# Side-chain chemistry at a minibinder interface with GDP-mannose pyrophosphatase

The target is a GDP-mannose pyrophosphatase from Bacteroidota, possibly a single domain of the enzyme. Its binding site consists mostly of loops, bordered by a few helix and strand residues.

Target sequence: MEEWKKIGEQYTFRGWRNMIRRTFEMPDGRHADFDVIGNNTYVTIAAFTADQAAVLVRQFRPGPECILTSFPQGYVDPTESPEEAARRELLEETGYEAGDIRLLKEIRSAYSTERHLCMLATNCQQVAQQQLDEDEFIEVFTLPRASFRSLLNTPADTNFANIDAGYLALDFLGWL

Starting minibinder, 63 residues in three helices: SRERYRRDILNRLYRIVKRYARRGEFTPEVMAKLIDYAREQFDDPEDVEIAVDLIEEVVAYFQ

Folding the sequences together gives this model.
Amino acid sequence: MEEWKKIGEQYTFRGWRNMIRRTFEMPDGRHADFDVIGNNTYVTIAAFTADQAAVLVRQFRPGPECILTSFPQGYVDPTESPEEAARRELLEETGYEAGDIRLLKEIRSAYSTERHLCMLATNCQQVAQQQLDEDEFIEVFTLPRASFRSLLNTPADTNFANIDAGYLALDFLGWL
Amino acid sequence: SRERYRRDILNRLYRIVKRYARRGEFTPEVMAKLIDYAREQFDDPEDVEIAVDLIEEVVAYFQ
């Protein structure tokens, strides 16, 4: 199977997230158009303290129009590596500093340009208060290891937004 | 809109520059990366120049 040839693209909406119409030449010579979401690279930081508590945040999410619990997240700035972004976002959003950080997995979407980097941060310690931007309203809290695992395993709980990062982290740590 | 997009990109640049400048970590290397980023985001060279001017103003303010 060969990659299709991109023969055109056009922004149909430009904003913080973009809508892009991409045209490809299919293997049989026909053309196909696709609507693709344009988004930047971002990190999700599955962060755990030395005593194995998950470091979590709550904030309003405009998509589902409700408060969700998640790991700290943020975009990777053009001036930094994903690890640098993860350390920065963790510190800014929660006041925690990681003892160790590693990439668990890059998650891609079939219809978005985003790269979603799931990072694991261990031996995290709170070293400061949150340093939020003026348009950010984020509550930070911790959840003991067993309670966090139970949160992921509860089928009816739809309020945790990072199930993928959660399971990747628990699997890596041997905590499943 | 194009004007809202420009504002959002300039706001992102402002936050990044402010962070580096307040920490005393704004270097020519950081500057070069931010200029490359602006060129990737803007087709109009005038918008790139506005971004460069913003970066320089913010750095000067925190020195």
């Amino acid at each position: 199977m060969e990659e299709w040839k991109k023969i055109g693209e056009q922004y149909t909406f430009r904003g913080w997230r973009n809508m892009i119409r991409r045209t490809f030449e299919m293997p049989d010579g026909r053309h196909a158009d696709f609507d693709v979401i344009g988004n930047n690279t971002y990190v999700t930081i599955a962060a755990f303290t030395a005593d194995q508590a998950a470091v979590l945040v709550r904030q309003f999410r405009p998509g589902p129009e409700c408060i969700l619990t998640s790991f700290p997240q943020g975009y990777v700035d053009p001036t930094e590596s994903p690890e640098e972004a993860a350390r920065r976002e963790l510190l800014e959003e929660t006041g925690y500093e990681a003892g160790d950080i590693r990439l668990l997995k890059e998650i891609r979407s079939a219809y978005s340009t985003e790269r979603h980097l799931c990072m694991l941060a261990t031996n995290c310690q709170q070293v400061a208060q949150q340093q939020l931007d003026e348009d950010e309203f984020i509550e930070v809290f911790t959840l003991p290891r067993a309670s966090f695992r139970s949160l992921l395993n509860t089928p009816a709980d739809t309020n945790f937004a990072n199930i993928d990062a959660g399971y990747l982290a628990l699997d890596f740590l041997g905590w499943l | 809109s194009r004007e809202r997009y420009r504002r959002d990109i300039l706001n992102r640049l402002y936050r990044i520059v402010k962070r580096y400048a307040r920490r005393g970590e704004f270097t020519p290397e950081v500057m070069a990366k931010l200029i490359d980023y602006a060129r990737e985001q803007f087709d109009d060279p005038e918008d790139v120049e506005i971004a460069v001017d913003l970066i320089e103003e913010v750095v000067a303010y925190f020195q």

All structures and binding changes described here are computed predictions rather than measurements.

Initially, binder helix 1 lays Tyr5 against target Arg14 and Gly15, and Asp8 and Arg12 against target Trp16. Binder Ile16, Arg19 and Tyr20, with Lys33, Leu34 and Tyr37 from helix 2, surround the target's Asp77–Thr79 loop, while binder Arg15 forms salt bridges with target Asp133 and Asp135. Each step makes one or more replacements in the reference, meaning the best binder so far.

## Helix 1 and the binder's periphery

The first step is R12Y, in helix 1, and the modelled interface improves. The arginine lay against target Trp16 alone, whereas the tyrosine also contacts target Asp77 and Pro78 and hydrogen-bonds to Asp77. Binder Ile9 gains contact with Trp16 as well. A ring tipped with a hydroxyl appears well suited to bridging the two loops, and this variant becomes the reference.

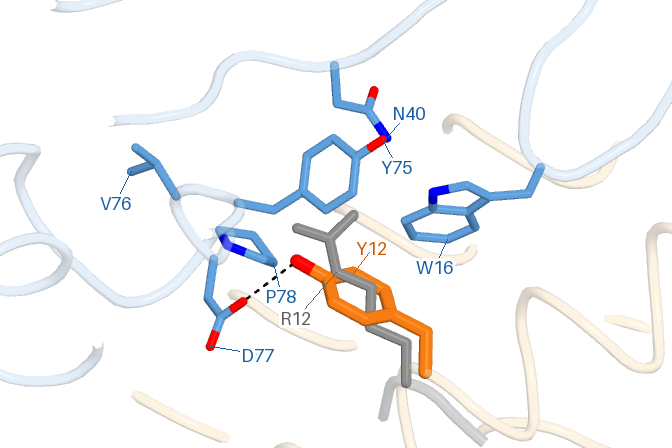
R12Y near target Trp16, Asp77 and Pro78, with the old side chain gray, the new one orange and target residues blue. Dashes in these pictures mark polar contacts in a single prediction; a bond that most other predictions lack is treated as absent in the text.

With E49Q, in helix 3, the modelled interface is essentially unchanged. Neither the acid nor the amide makes lasting contact with the target, and Glu49 stays.

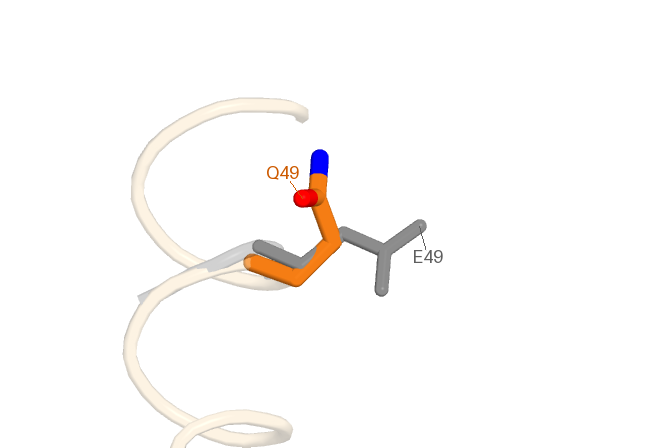
E49Q, with no target residue near enough to draw.

Back in helix 1, R19Q makes the modelled interface deteriorate. Arg19 forms a salt bridge with target Asp77 and rests against target Arg88 despite their like charges. Glutamine exchanges these contacts for a hydrogen bond to target Glu92, apparently a poor trade, so the arginine is retained.

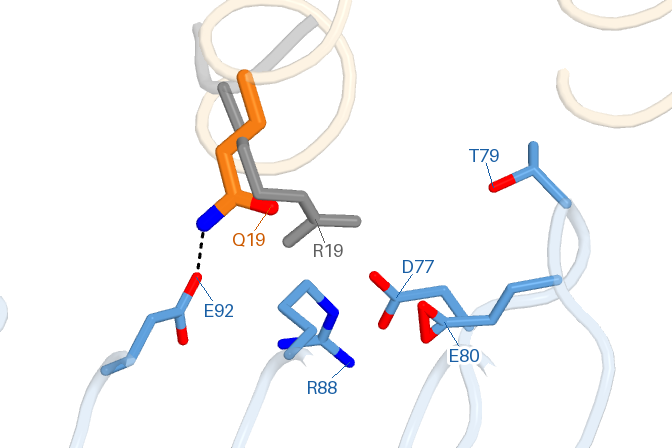
R19Q among target Asp77, Arg88 and Glu92.

The neighbouring replacement K18N leaves the modelled interface much as it was. Although position 18 belongs to the same helix, neither lysine nor asparagine engages the target steadily, and the reference stands.

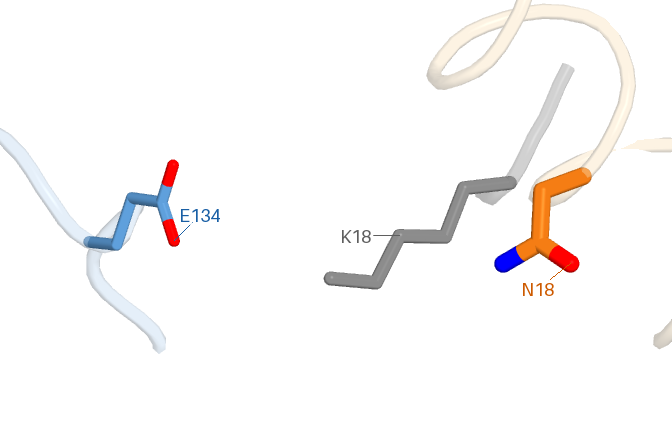
K18N with target Glu134.

At the binder's N-terminus, S1D has little effect on the modelled interface. Serine and aspartate both merely graze target Phe13 and Arg14, and the added negative charge forms no salt bridge with that arginine. Ser1 is kept.

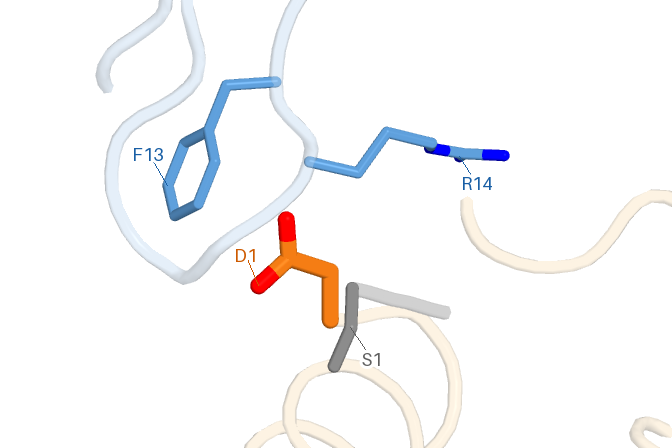
S1D beside target Phe13 and Arg14.

The next step, L13I + Y61K, alters helices 1 and 3 together, and the modelled interface improves. Neither position has a stable target contact before or after, so the contacts do not explain the gain. An effect on the binder's own fold is possible, but neither replacement can be credited separately. Both enter the reference alongside Tyr12.

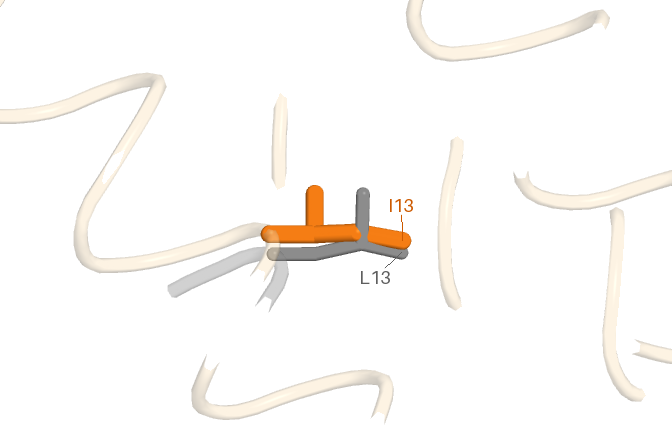
L13I, with no target residue within drawing range.

When R19Q is repeated on this new reference, the modelled interface again deteriorates. The hydrogen bond to target Glu92 once more takes the place of the Asp77 salt bridge and the Arg88 contact. The same result in two backgrounds supports the inference that the arginine's interactions are worth more, and it remains.

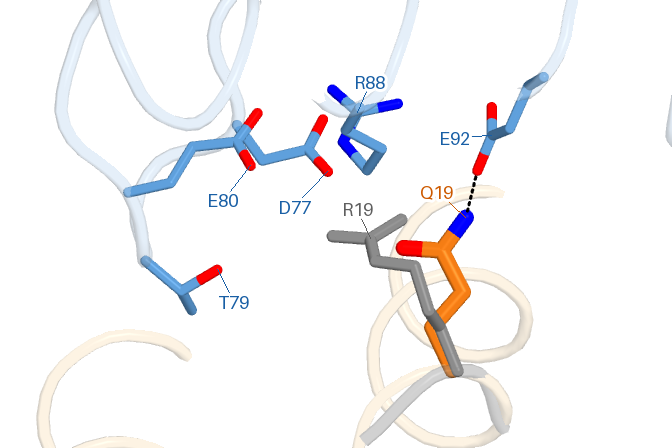
The repeated R19Q with target Asp77, Arg88 and Glu92.

## Helix 2 and its surroundings

D44Y falls in the binder loop following helix 2, and the modelled interface holds level. The aromatic ring, like the aspartate before it, finds no consistent partner on the target and is not adopted.

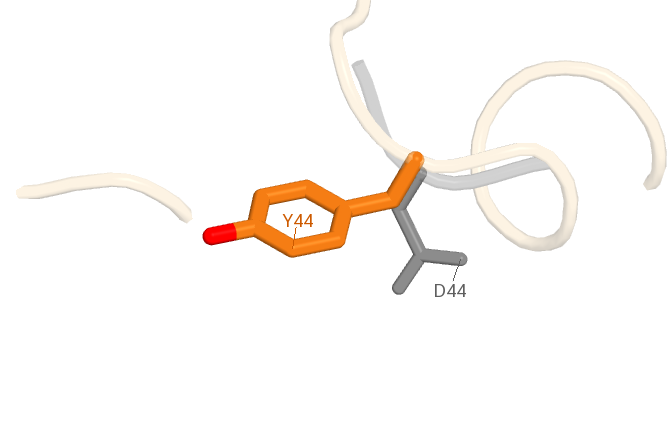
D44Y, with no target residue close enough to appear.

With Q41F, in helix 2 itself, the modelled interface deteriorates sharply. Both residues make a backbone hydrogen bond to target Arg14, so the contacts leave the loss unexplained. A bulky nonpolar ring may fit poorly in these polar surroundings, and Gln41 is kept.

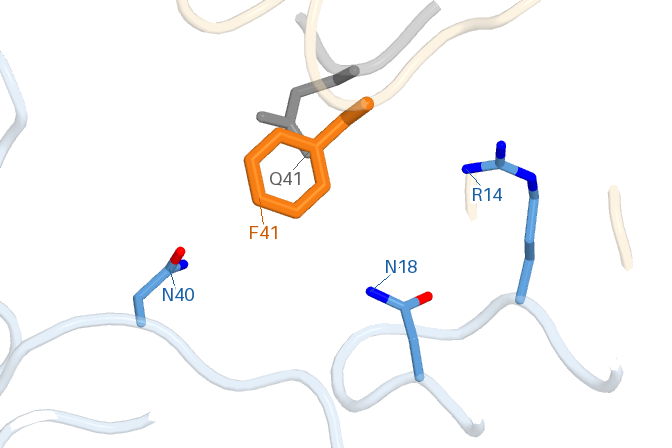
Q41F near target Arg14, Asn18 and Asn40.

V30S, near the other end of helix 2, causes the modelled interface to deteriorate markedly. Valine and serine each only brush target Thr79, but binder Ile16 loses its contact with target Pro78, and binder Tyr20 its hydrogen bond to the Thr79 backbone. The valine, which stays, may therefore act as a hydrophobic support that positions helix 1.

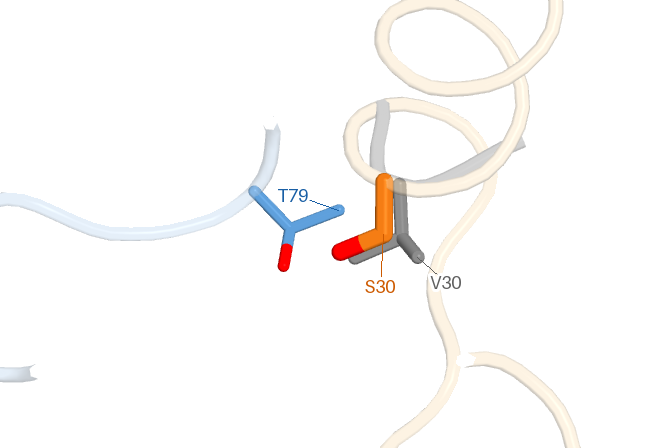
V30S beside target Thr79.

A different replacement at that position, V30E, also makes the modelled interface deteriorate strongly. The longer glutamate touches target Thr79 more fully than valine does, yet the same Ile16 and Tyr20 interactions disappear. Direct contact from position 30 seems to matter less than its influence on neighbours, and the reference is unchanged.

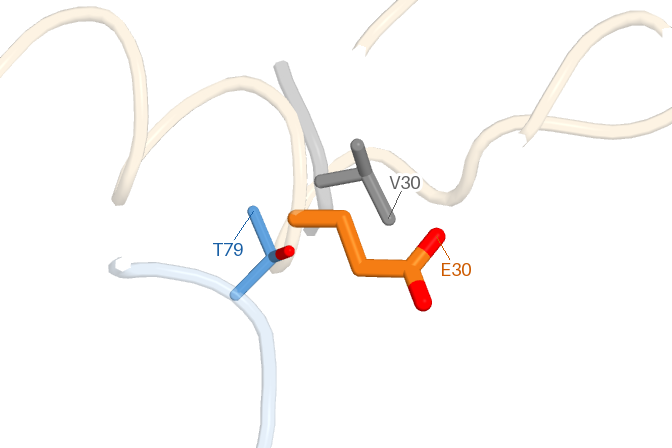
V30E beside target Thr79.

## The shared face of helices 1 and 2

Under Y5M + L34V, in helices 1 and 2 respectively, the modelled interface deteriorates substantially. Methionine still lies against target Arg14 and Gly15 but lacks the hydrogen bond to Arg14 that Tyr5 makes in the reference. Valine, shorter than leucine, scarcely reaches target Thr79. Either loss or both could be responsible, and neither replacement is carried forward.

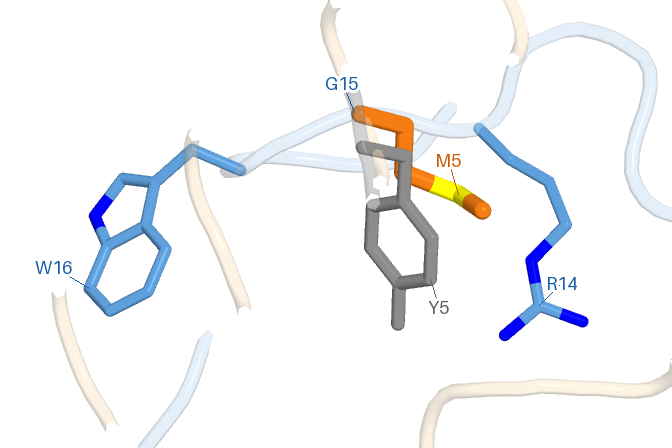
Y5M with target Arg14, Gly15 and Trp16.

The charge reversal E40R, in helix 2, leaves the modelled interface about the same. Glutamate has only a glancing contact with target Arg14, and arginine has no persistent target contact, suggesting that charge matters little here. Glu40 remains.

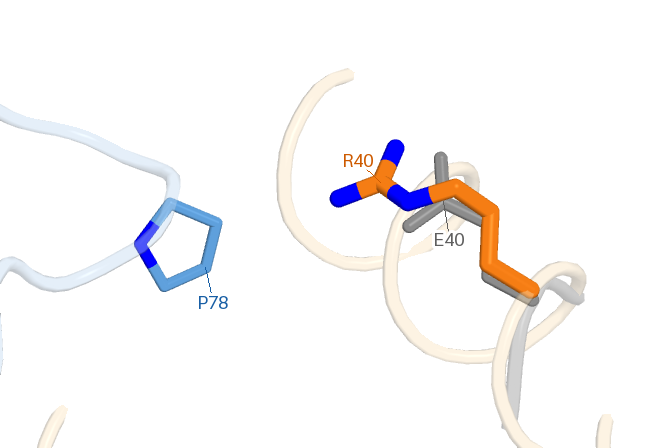
E40R with target Pro78.

Y12K + R19E changes two helix 1 residues, and the modelled interface deteriorates severely. The binder can no longer be placed reliably, so its new contacts cannot be read. In the reference, both positions engage target Asp77. Lysine removes the bridging ring, while glutamate would bring a negative charge towards that aspartate. Both are plausible causes that this step cannot separate, and the pair is dropped.

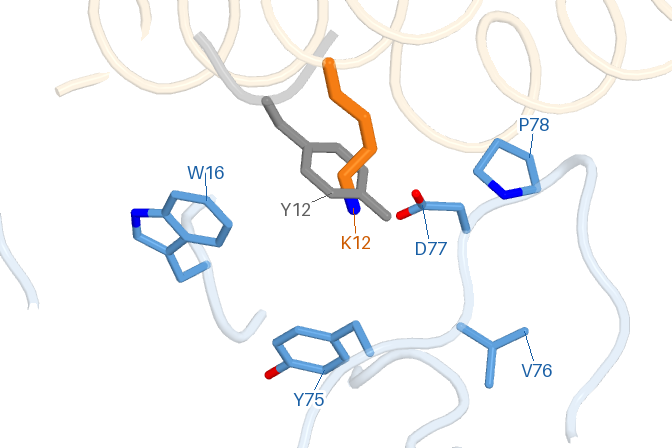
Y12K near target Trp16, Asp77 and Pro78.

After L34Y, in helix 2, the modelled interface deteriorates greatly, again with no dependable placement of the binder. Leucine sits against target Thr79, where a larger, more rigid ring may not fit. The reference keeps Leu34.

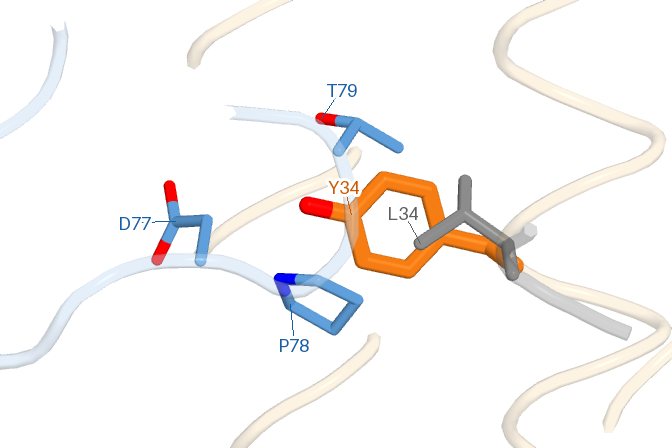
L34Y with target Asp77, Pro78 and Thr79.

R19H returns to helix 1, and the modelled interface deteriorates. Histidine preserves the contact with target Arg88 but, being shorter and mostly neutral, forms no salt bridge with target Asp77. Since glutamine also lacks that bridge, its loss is the likeliest common cause, and Arg19 is retained.

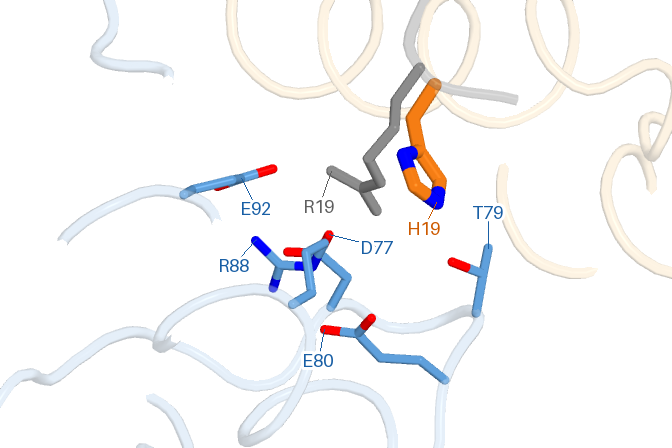
R19H among target Asp77, Arg88 and Glu92.

With D8I, earlier in helix 1, the modelled interface improves. Asp8 touched target Trp16 in the starting design but has no steady partner in the current reference. Isoleucine settles against target Gly15 and Trp16, which probably suit a nonpolar side chain better than a carboxylate. The backbone hydrogen bond between binder Gln41 and target Arg14 is lost, yet the variant becomes the reference.

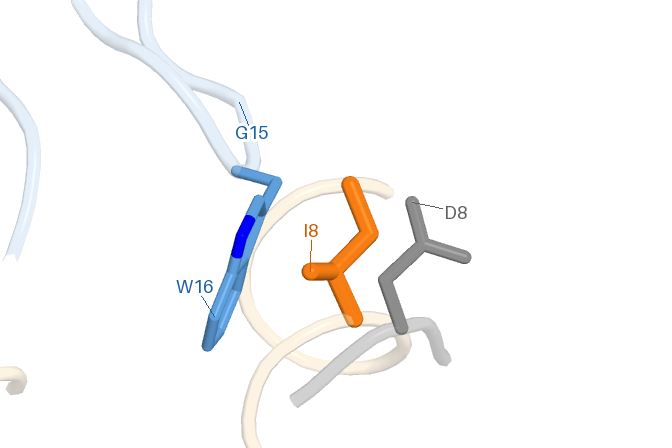
D8I beside target Gly15 and Trp16.

## The interface as a whole

The best design carries D8I + R12Y + L13I + Y61K. Its interface is predicted with confidence, and its computed binding is far better than that of the starting design.

Final sequence: SRERYRRIILNYIYRIVKRYARRGEFTPEVMAKLIDYAREQFDDPEDVEIAVDLIEEVVAKFQ

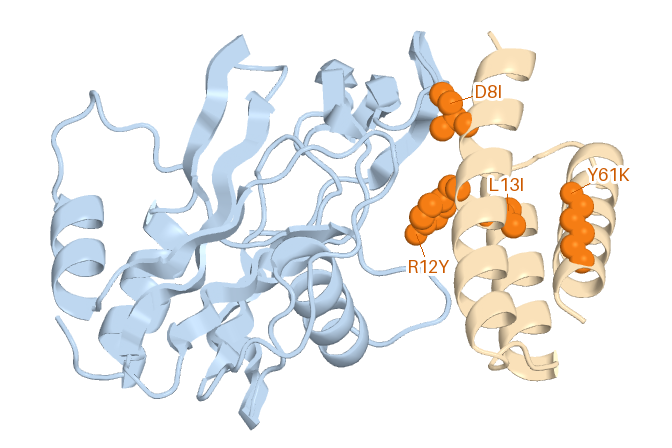
The final complex, with the target pale blue, the binder pale orange and side chains that differ from the start as orange spheres.

The predictions favor a binder that spans the target's Arg14–Trp16 and Asp77–Thr79 loops. On helix 1, this means tyrosine at position 5 against target Arg14, a hydrophobic side chain at 8 against Gly15 and Trp16, a hydrogen-bonding aromatic at 12 between the loops, and arginine at 19 to pair with Asp77. Binder Ile16, Tyr20, Lys33, Leu34 and Tyr37 enclose target Pro78 and Thr79, apparently supported by binder Val30. Ile13 and Lys61 are favored as a pair, for reasons the contacts do not reveal.

Single replacements at binder positions 1, 18, 40, 44 and 49 make little predicted difference. The predictions argue against giving up the salt bridge at 19, placing polar side chains at 30, or introducing aromatic bulk at 34 or 41, and against the combinations Y5M + L34V and Y12K + R19E.